Client: What is the target?

Consultant: It is a SUKH-3 domain containing protein, and the sequence in use may be just one domain of it. The site includes a helix carrying R101, T102 and D105, strand residues such as V138 and D143, and loops bearing P52, H98, H140 and the chain's tail.

Client: Here is the target sequence: MTASSASYDRSSATRFPGPVDSALRTAGWEPGRWDIKQAEYWADALRDHTTPAGHRHTVFPAAVEAWAEFGGLTLSAPGPGRQTAPTAVRVDPLTGLHLARTFADLGRALSTQLSPLGAGTDGASHLAIDLEGRVYLVDHTGDWYLGSGLDEALTLLLTGLQPARLTTG

And here is the starting design, a 77-residue minibinder: MSEIIAVLRFLRATEGKIMPPEERTQSNRFILMTLDTLEYQLALRGKENSPETQELRVELELIQEARRIFDRIVANQ

Co-folded model of the target and the binder:
Amino acid sequence: MTASSASYDRSSATRFPGPVDSALRTAGWEPGRWDIKQAEYWADALRDHTTPAGHRHTVFPAAVEAWAEFGGLTLSAPGPGRQTAPTAVRVDPLTGLHLARTFADLGRALSTQLSPLGAGTDGASHLAIDLEGRVYLVDHTGDWYLGSGLDEALTLLLTGLQPARLTTG
Amino acid sequence: MSEIIAVLRFLRATEGKIMPPEERTQSNRFILMTLDTLEYQLALRGKENSPETQELRVELELIQEARRIFDRIVANQ
Repeated sequence: MTASSASYDRSSATRFPGPVDSALRTAGWEPGRWDIKQAEYWADALRDHTTPAGHRHTVFPAAVEAWAEFGGLTLSAPGPGRQTAPTAVRVDPLTGLHLARTFADLGRALSTQLSPLGAGTDGASHLAIDLEGRVYLVDHTGDWYLGSGLDEALTLLLTGLQPARLTTG
Repeated sequence: MSEIIAVLRFLRATEGKIMPPEERTQSNRFILMTLDTLEYQLALRGKENSPETQELRVELELIQEARRIFDRIVANQ
């Protein structure tokens, strides 16, 4: 029974597997992290950007919340990965500032809206979050579903689990 | 430079070809993301190093040609 408020400070140890929790804390995350001013800056930057072809980003609460808690962190896998070699990721919506059309196209295919979330540090993959907090990855091999929320997505990425390929279209 | 040439070759080779719908959809999304990324990287190089050079102008023209082919492919689906 974890509904008790008495375990708030301690329940963070069960939120992520131990190695993932350690990697997050090494990168600067801690339970209760909430940089709302940085998240609001990113929201403004995204709203103010228009691609040369006129595409604009969407911004919504699930994205702002993800940025406020995890934004600005560069996360490295604690080990070699269970199913795939993990890639270090940066949570920073500006890494996808130029991808408003790409995310609008994927959002239409998924019947949702997408905001940028971050990228792999090698620059080869991009992360997005939807209206309900679901997390996706786009790279040269396809579109991928990473989880129903950032906790699941970060755990998958940092432990090297195989994501589900999306068949959109 | 070599990445945009590879994209152009792919687009020219596949325009008008029959592809399975899922393969076409995935190819289109990857190409779109790649072209957006190359254009953005080009803009950053223009700001960082100097006003326009001959190489930057040529690369932009190649990106614009690739976009024209891509748009034709999408429109004909």

Consultant: All structures and outcomes here are computed, not measured, with each verdict on binding drawn from how the modelled interface is rated. Every step mutates the incumbent, the best design so far, and is compared with it.

Client: What does M33S with E39I do?

Consultant: Both sit in the binder's second helix, M33 against target L99, T102, V138 and D139, and E39 against P52. The pair is predicted to be damaging and is dropped. No reliable binding pose emerges. Serine may leave a largely nonpolar patch unfilled, though isoleucine could share the blame.

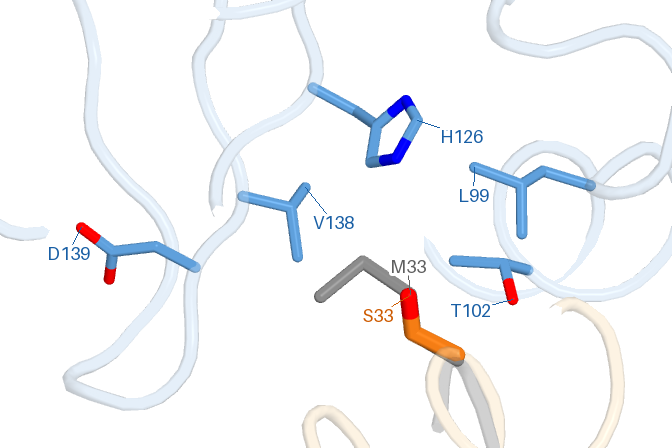
M33S overlaid on the earlier pose near target L99, T102 and V138, with the old side chain gray, the new one orange and target residues blue. The close-ups each come from a single predicted structure, whose polar contacts are dashed; the text counts only contacts that most of the models share.

Client: How about R9E and L56K?

Consultant: These lie in the first and third helices, and neither holds a contact with the target. The step is predicted to be advantageous, and both mutations enter the incumbent. The new residues also stay clear of the target. Binder R29 gains packing against T102 and D105, while binder E22 leaves T167 and M33 leaves D139. These shifts do not clearly explain the gain.

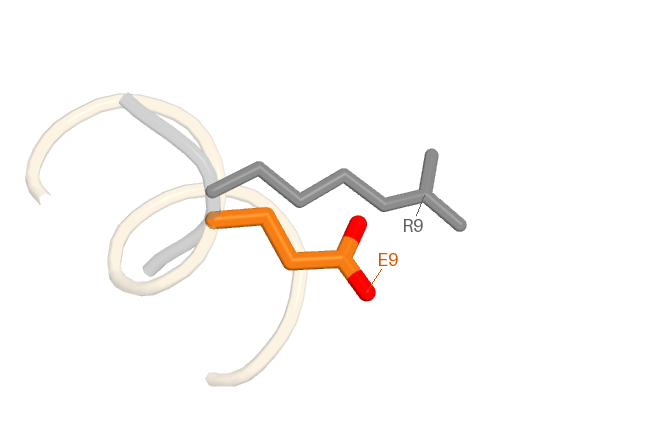
R9E, with no target residue near enough to draw.

Client: And Y40S with D71Q?

Consultant: Y40 rests against target H98, while D71, in the third helix, only grazes R101. This combination is predicted to be severely damaging, so it is discarded. The binder has no dependable placement. Losing the ring's cover over H98 is a plausible cause, but so is losing an acid near R101.

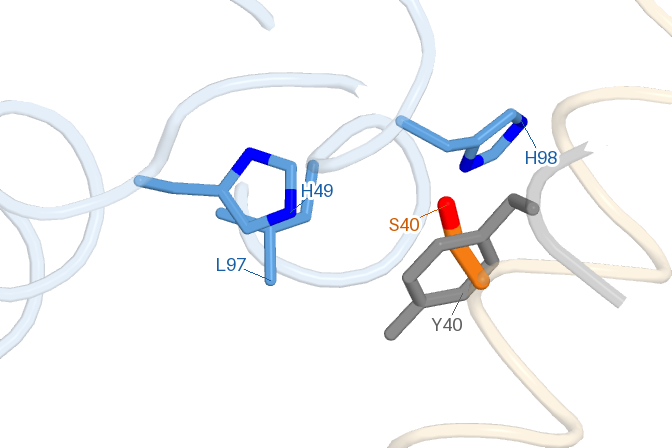
Y40S beside target H49, L97 and H98.

Client: What happens with E61A and R67H?

Consultant: Both are in the third helix. E61 makes no lasting target contact, and R67 sits near the similarly charged target R101. Together they are predicted to be highly advantageous, and both are carried forward. Neither new residue engages the target, but the pose shifts. Binder R24 and T25 now hydrogen-bond to the backbone of G169 and T168, and N28 to D105, although R29 sheds some packing. Relieved repulsion may let the binder settle, but E61A's share cannot be separated.

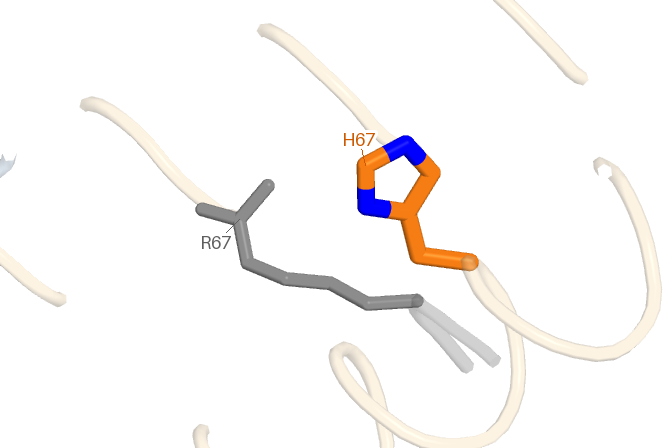
R67H, with the earlier binder overlaid on the new pose and no target residue within drawing range.

Client: Does E22D with Q26G change anything?

Consultant: In the second helix, E22 forms a salt bridge with target R165, and Q26 leans on T141. The pair is predicted to be tolerated, with no real gain, so the incumbent stands. D22 keeps the bridge and adds a backbone hydrogen bond to R165, while G26 just brushes the target. A shorter acid apparently suffices, and the glutamine seems dispensable.

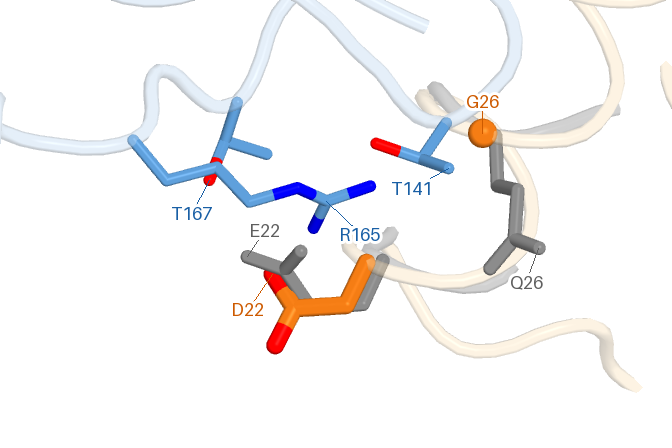
Q26G and E22D near target T141, R165 and T167.

Client: What about L32V and E39L?

Consultant: L32 lies against target R101 and D105. In this incumbent, E39 both touches P52 and forms a salt bridge with R101. The result is predicted to be very damaging and is set aside. The model cannot place the binder with confidence. Valine has less reach and leucine has no charge, so both may weaken the hold on R101.

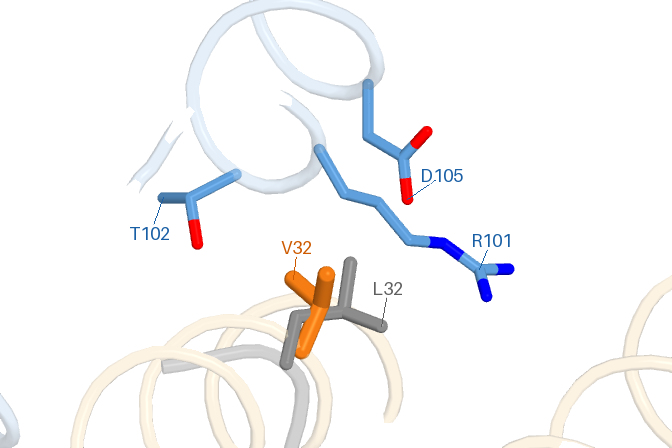
L32V next to target R101, T102 and D105.

Client: How do R24H and F30L fare?

Consultant: R24 touches target G169 and hydrogen-bonds to its backbone, while F30 lies against H140. These mutations are predicted to be tolerated, though they are not kept. H24 still touches G169 without the bond, and L30 still meets H140. That histidine loses a hydrogen bond from binder T34 but gains one from E3. Neither the arginine nor the aromatic ring looks essential.

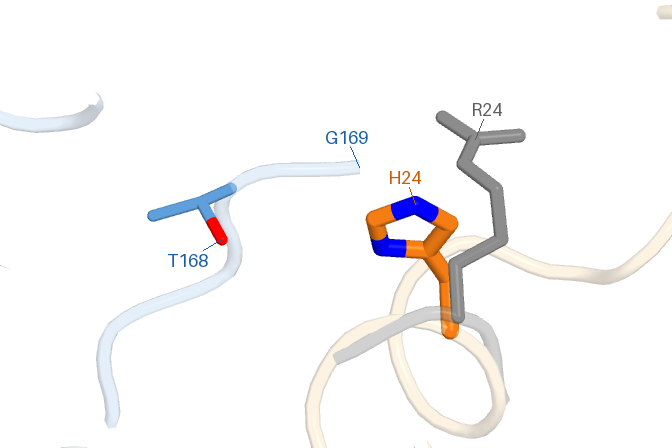
R24H near target T168 and G169.

Client: And P21A with E39V?

Consultant: P21, early in the second helix, skims target T167, and E39 holds P52 and R101. This step is predicted to be strongly damaging and is dropped, with no trustworthy pose to inspect. Since proline contributes so little contact, the lost salt bridge is the likelier cause, though proline could help shape the helix.

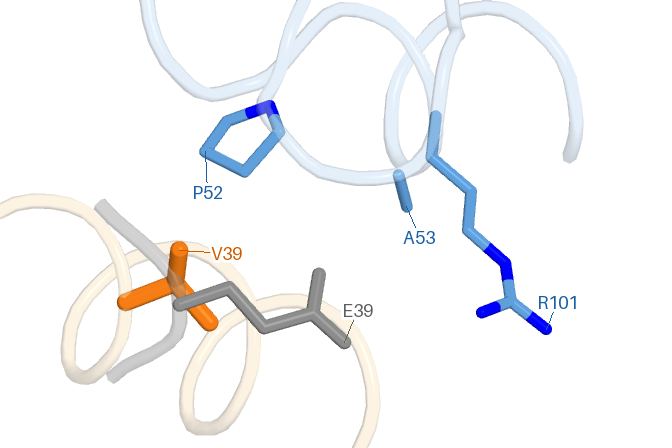
E39V beside target P52, A53 and R101.

Client: What comes of E22F and D36V?

Consultant: E22 pairs with target R165. D36, mid-helix, nestles against H98, L99 and R101, forms a salt bridge with R101, and hydrogen-bonds to both the side chain and backbone of T102. Replacing the two is predicted to be heavily damaging, so the incumbent stays. F22 drifts free, V36 touches only L99, and the pose shifts, breaking the hydrogen bonds from binder R24, T25 and N28. Nonpolar side chains probably cannot stand in for this polar network, though either mutation could dominate.

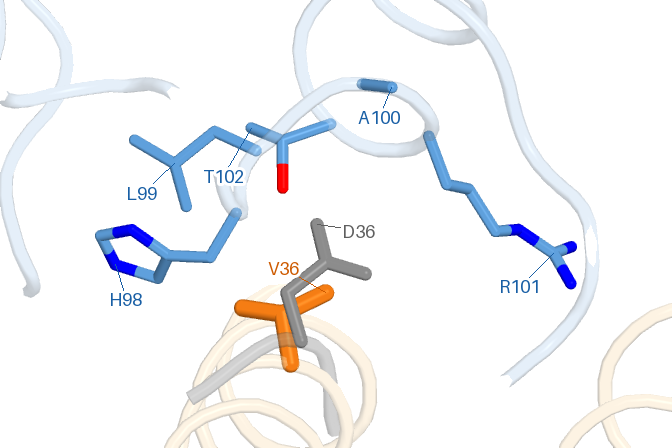
D36V among target H98, L99, R101 and T102.

Client: What about E39D with Y40L?

Consultant: E39 meets target P52 and R101, and its neighbor Y40 covers H98. The swap is predicted to be tolerated, about level with the incumbent, which remains. D39 preserves both the P52 contact and the salt bridge, and L40 still covers H98, although binder A43 slips off P52. This suggests that charge matters more than length at 39, and that nonpolar bulk can serve at 40.

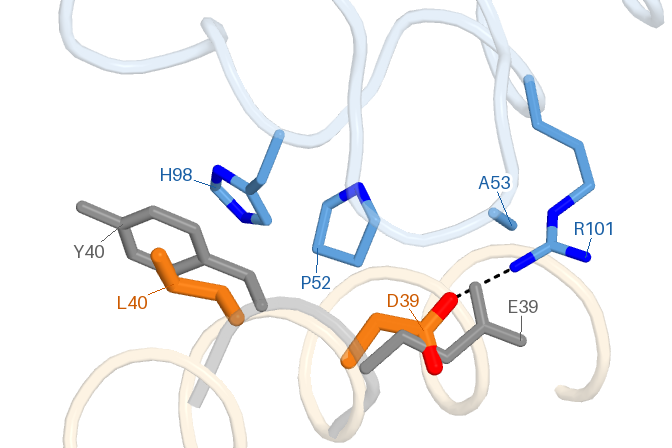
E39D and Y40L near target P52, H98 and R101.

Client: And R24T with R29D?

Consultant: R24 bonds to target G169. R29 forms salt bridges with D105 and D143 and rests against T102 and G142. The pair is predicted to be sharply damaging and is rejected. T24 loses hold of the target, binder T25 loses its bond to T168, and D29 touches G142 but faces the negative D143. Since histidine is tolerated at 24 without the hydrogen bond, charge reversal at 29 is the stronger suspect.

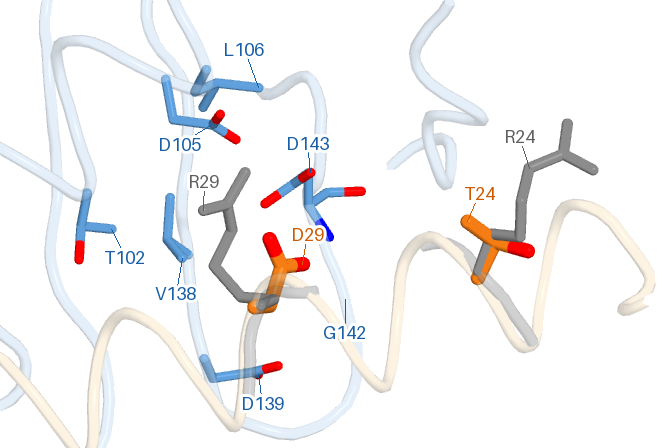
R29D and R24T, with target residues including D105, G142 and D143.

Client: What does L32D with E39I give?

Consultant: L32 lies across target R101 and D105, and E39 bridges to R101 beside P52. This variant is predicted to be badly damaging and is dropped. No convincing pose forms. An aspartate at 32 gives up nonpolar surface and may repel D105, while isoleucine removes the acid at 39.

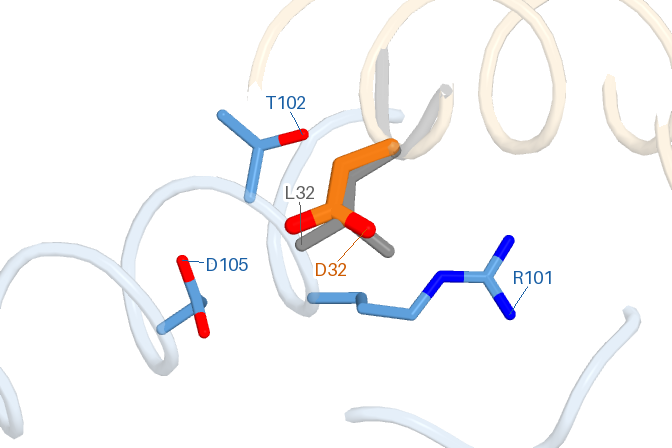
L32D overlaid on the earlier pose near target R101, T102 and D105.

Client: How about E39Q and A43F?

Consultant: E39 and A43, a helical turn apart, both touch target P52, and E39 also pairs with R101. Changing them is predicted to be highly damaging, so neither mutation stays. Both new residues reach P52, but the salt bridge vanishes and the pose shifts. Binder T37 picks up H98, while R24, T25 and N28 lose their hydrogen bonds. Glutamine has glutamate's shape without its charge, which points to electrostatics, although the bulky phenylalanine may also displace the helix.

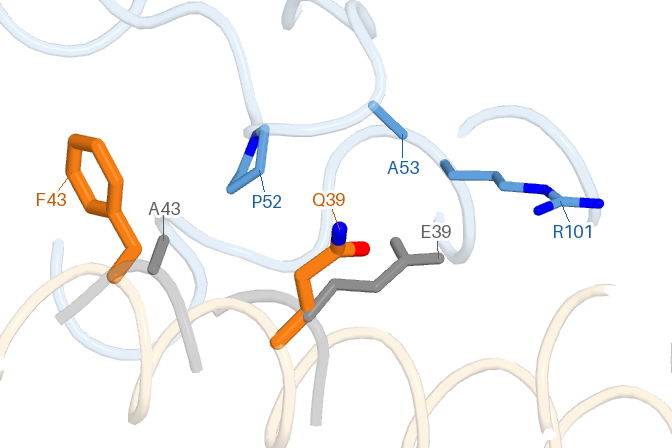
E39Q and A43F beside target P52, A53 and R101.

Client: And E39N with A43E?

Consultant: Again these are the residues against target P52, including the acid that meets R101. The outcome is predicted to be seriously damaging, and the incumbent holds. N39 disengages, E43 hardly reaches P52, and the same hydrogen bonds from binder R24, T25 and N28 disappear. An acid at 43 apparently cannot replace the one at 39, and may itself suit the proline poorly.

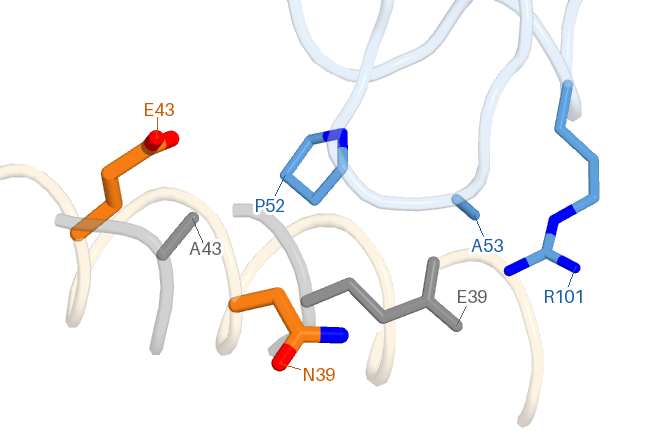
E39N and A43E near target P52, A53 and R101.

Client: What happens with R29Y and D36L?

Consultant: R29 bridges to target D105 and D143, while D36 ties into R101 and T102. This pair is predicted to be extremely damaging and is discarded. The binder finds no credible pose. Neither replacement can form a salt bridge, which probably explains it, though their separate costs are unknown.

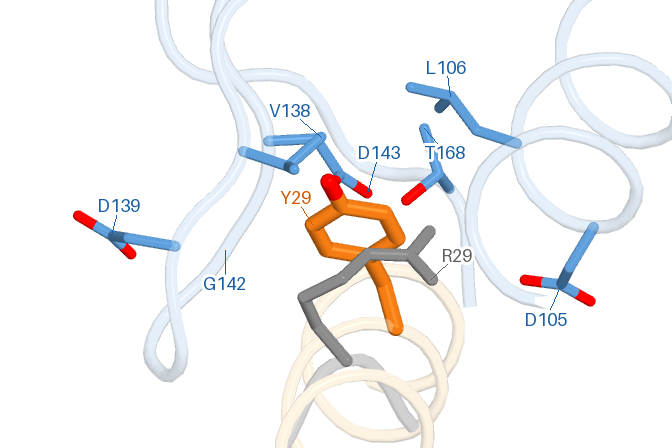
R29Y overlaid on the earlier pose near target D105, L106 and D143.

Client: What about N28Q and L35V?

Consultant: N28 hydrogen-bonds to target D105, and L35 presses against R101. The step is predicted to be damaging and is not kept. Q28 retains the bond and adds packing, but V35 scarcely reaches R101, and binder D36 loses its packing against H98 and R101. The shorter valine is the likelier cause, perhaps by loosening the fit around R101.

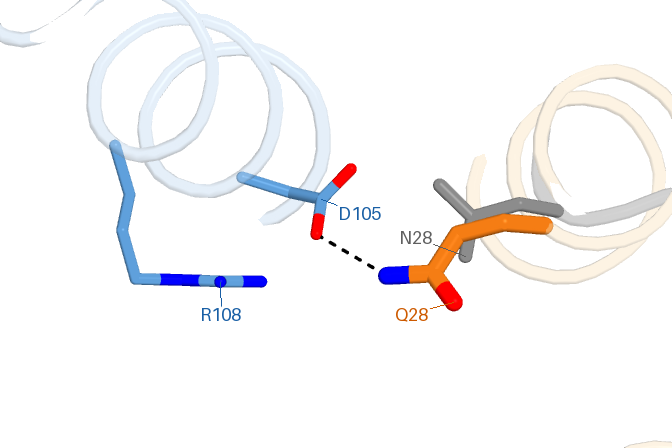
N28Q beside target D105 and R108.

Client: Which design comes out best overall?

Consultant: The one carrying R9E, L56K, E61A and R67H. It is predicted to be much better than the start, with a confidently modelled interface, although none of those new residues holds a target contact.

Its sequence is: MSEIIAVLEFLRATEGKIMPPEERTQSNRFILMTLDTLEYQLALRGKENSPETQEKRVELALIQEAHRIFDRIVANQ

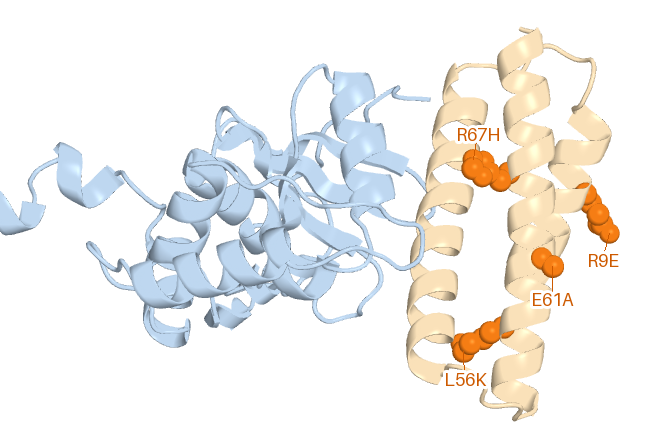
The final complex, with the target pale blue, the binder pale orange and side chains that differ from the start as orange spheres.

Client: So what does this target want from a binder?

Consultant: The predictions favor a helix whose charges complement the site: arginine at binder position 29 for target D105 and D143, aspartate at 36 for R101 and T102, and glutamate or aspartate at 39 for R101. Every variant lacking the acid at 39 fares worse, though each carries another mutation too.

Between these, they favor keeping methionine at 33 against target L99 and V138, leucines at 32 and 35 along R101, tyrosine or leucine at 40 over H98, and a small residue at 43 beside P52. An acid at 22 suits R165, and binder T25 and N28 supply hydrogen bonds to the target's tail and D105. Positions 24, 26 and 30 look more forgiving.

They argue against neutralizing or reversing the central charges, shortening the nonpolar side chains at 32, 33 and 35, and placing a positive charge near target R101, even from a neighboring helix.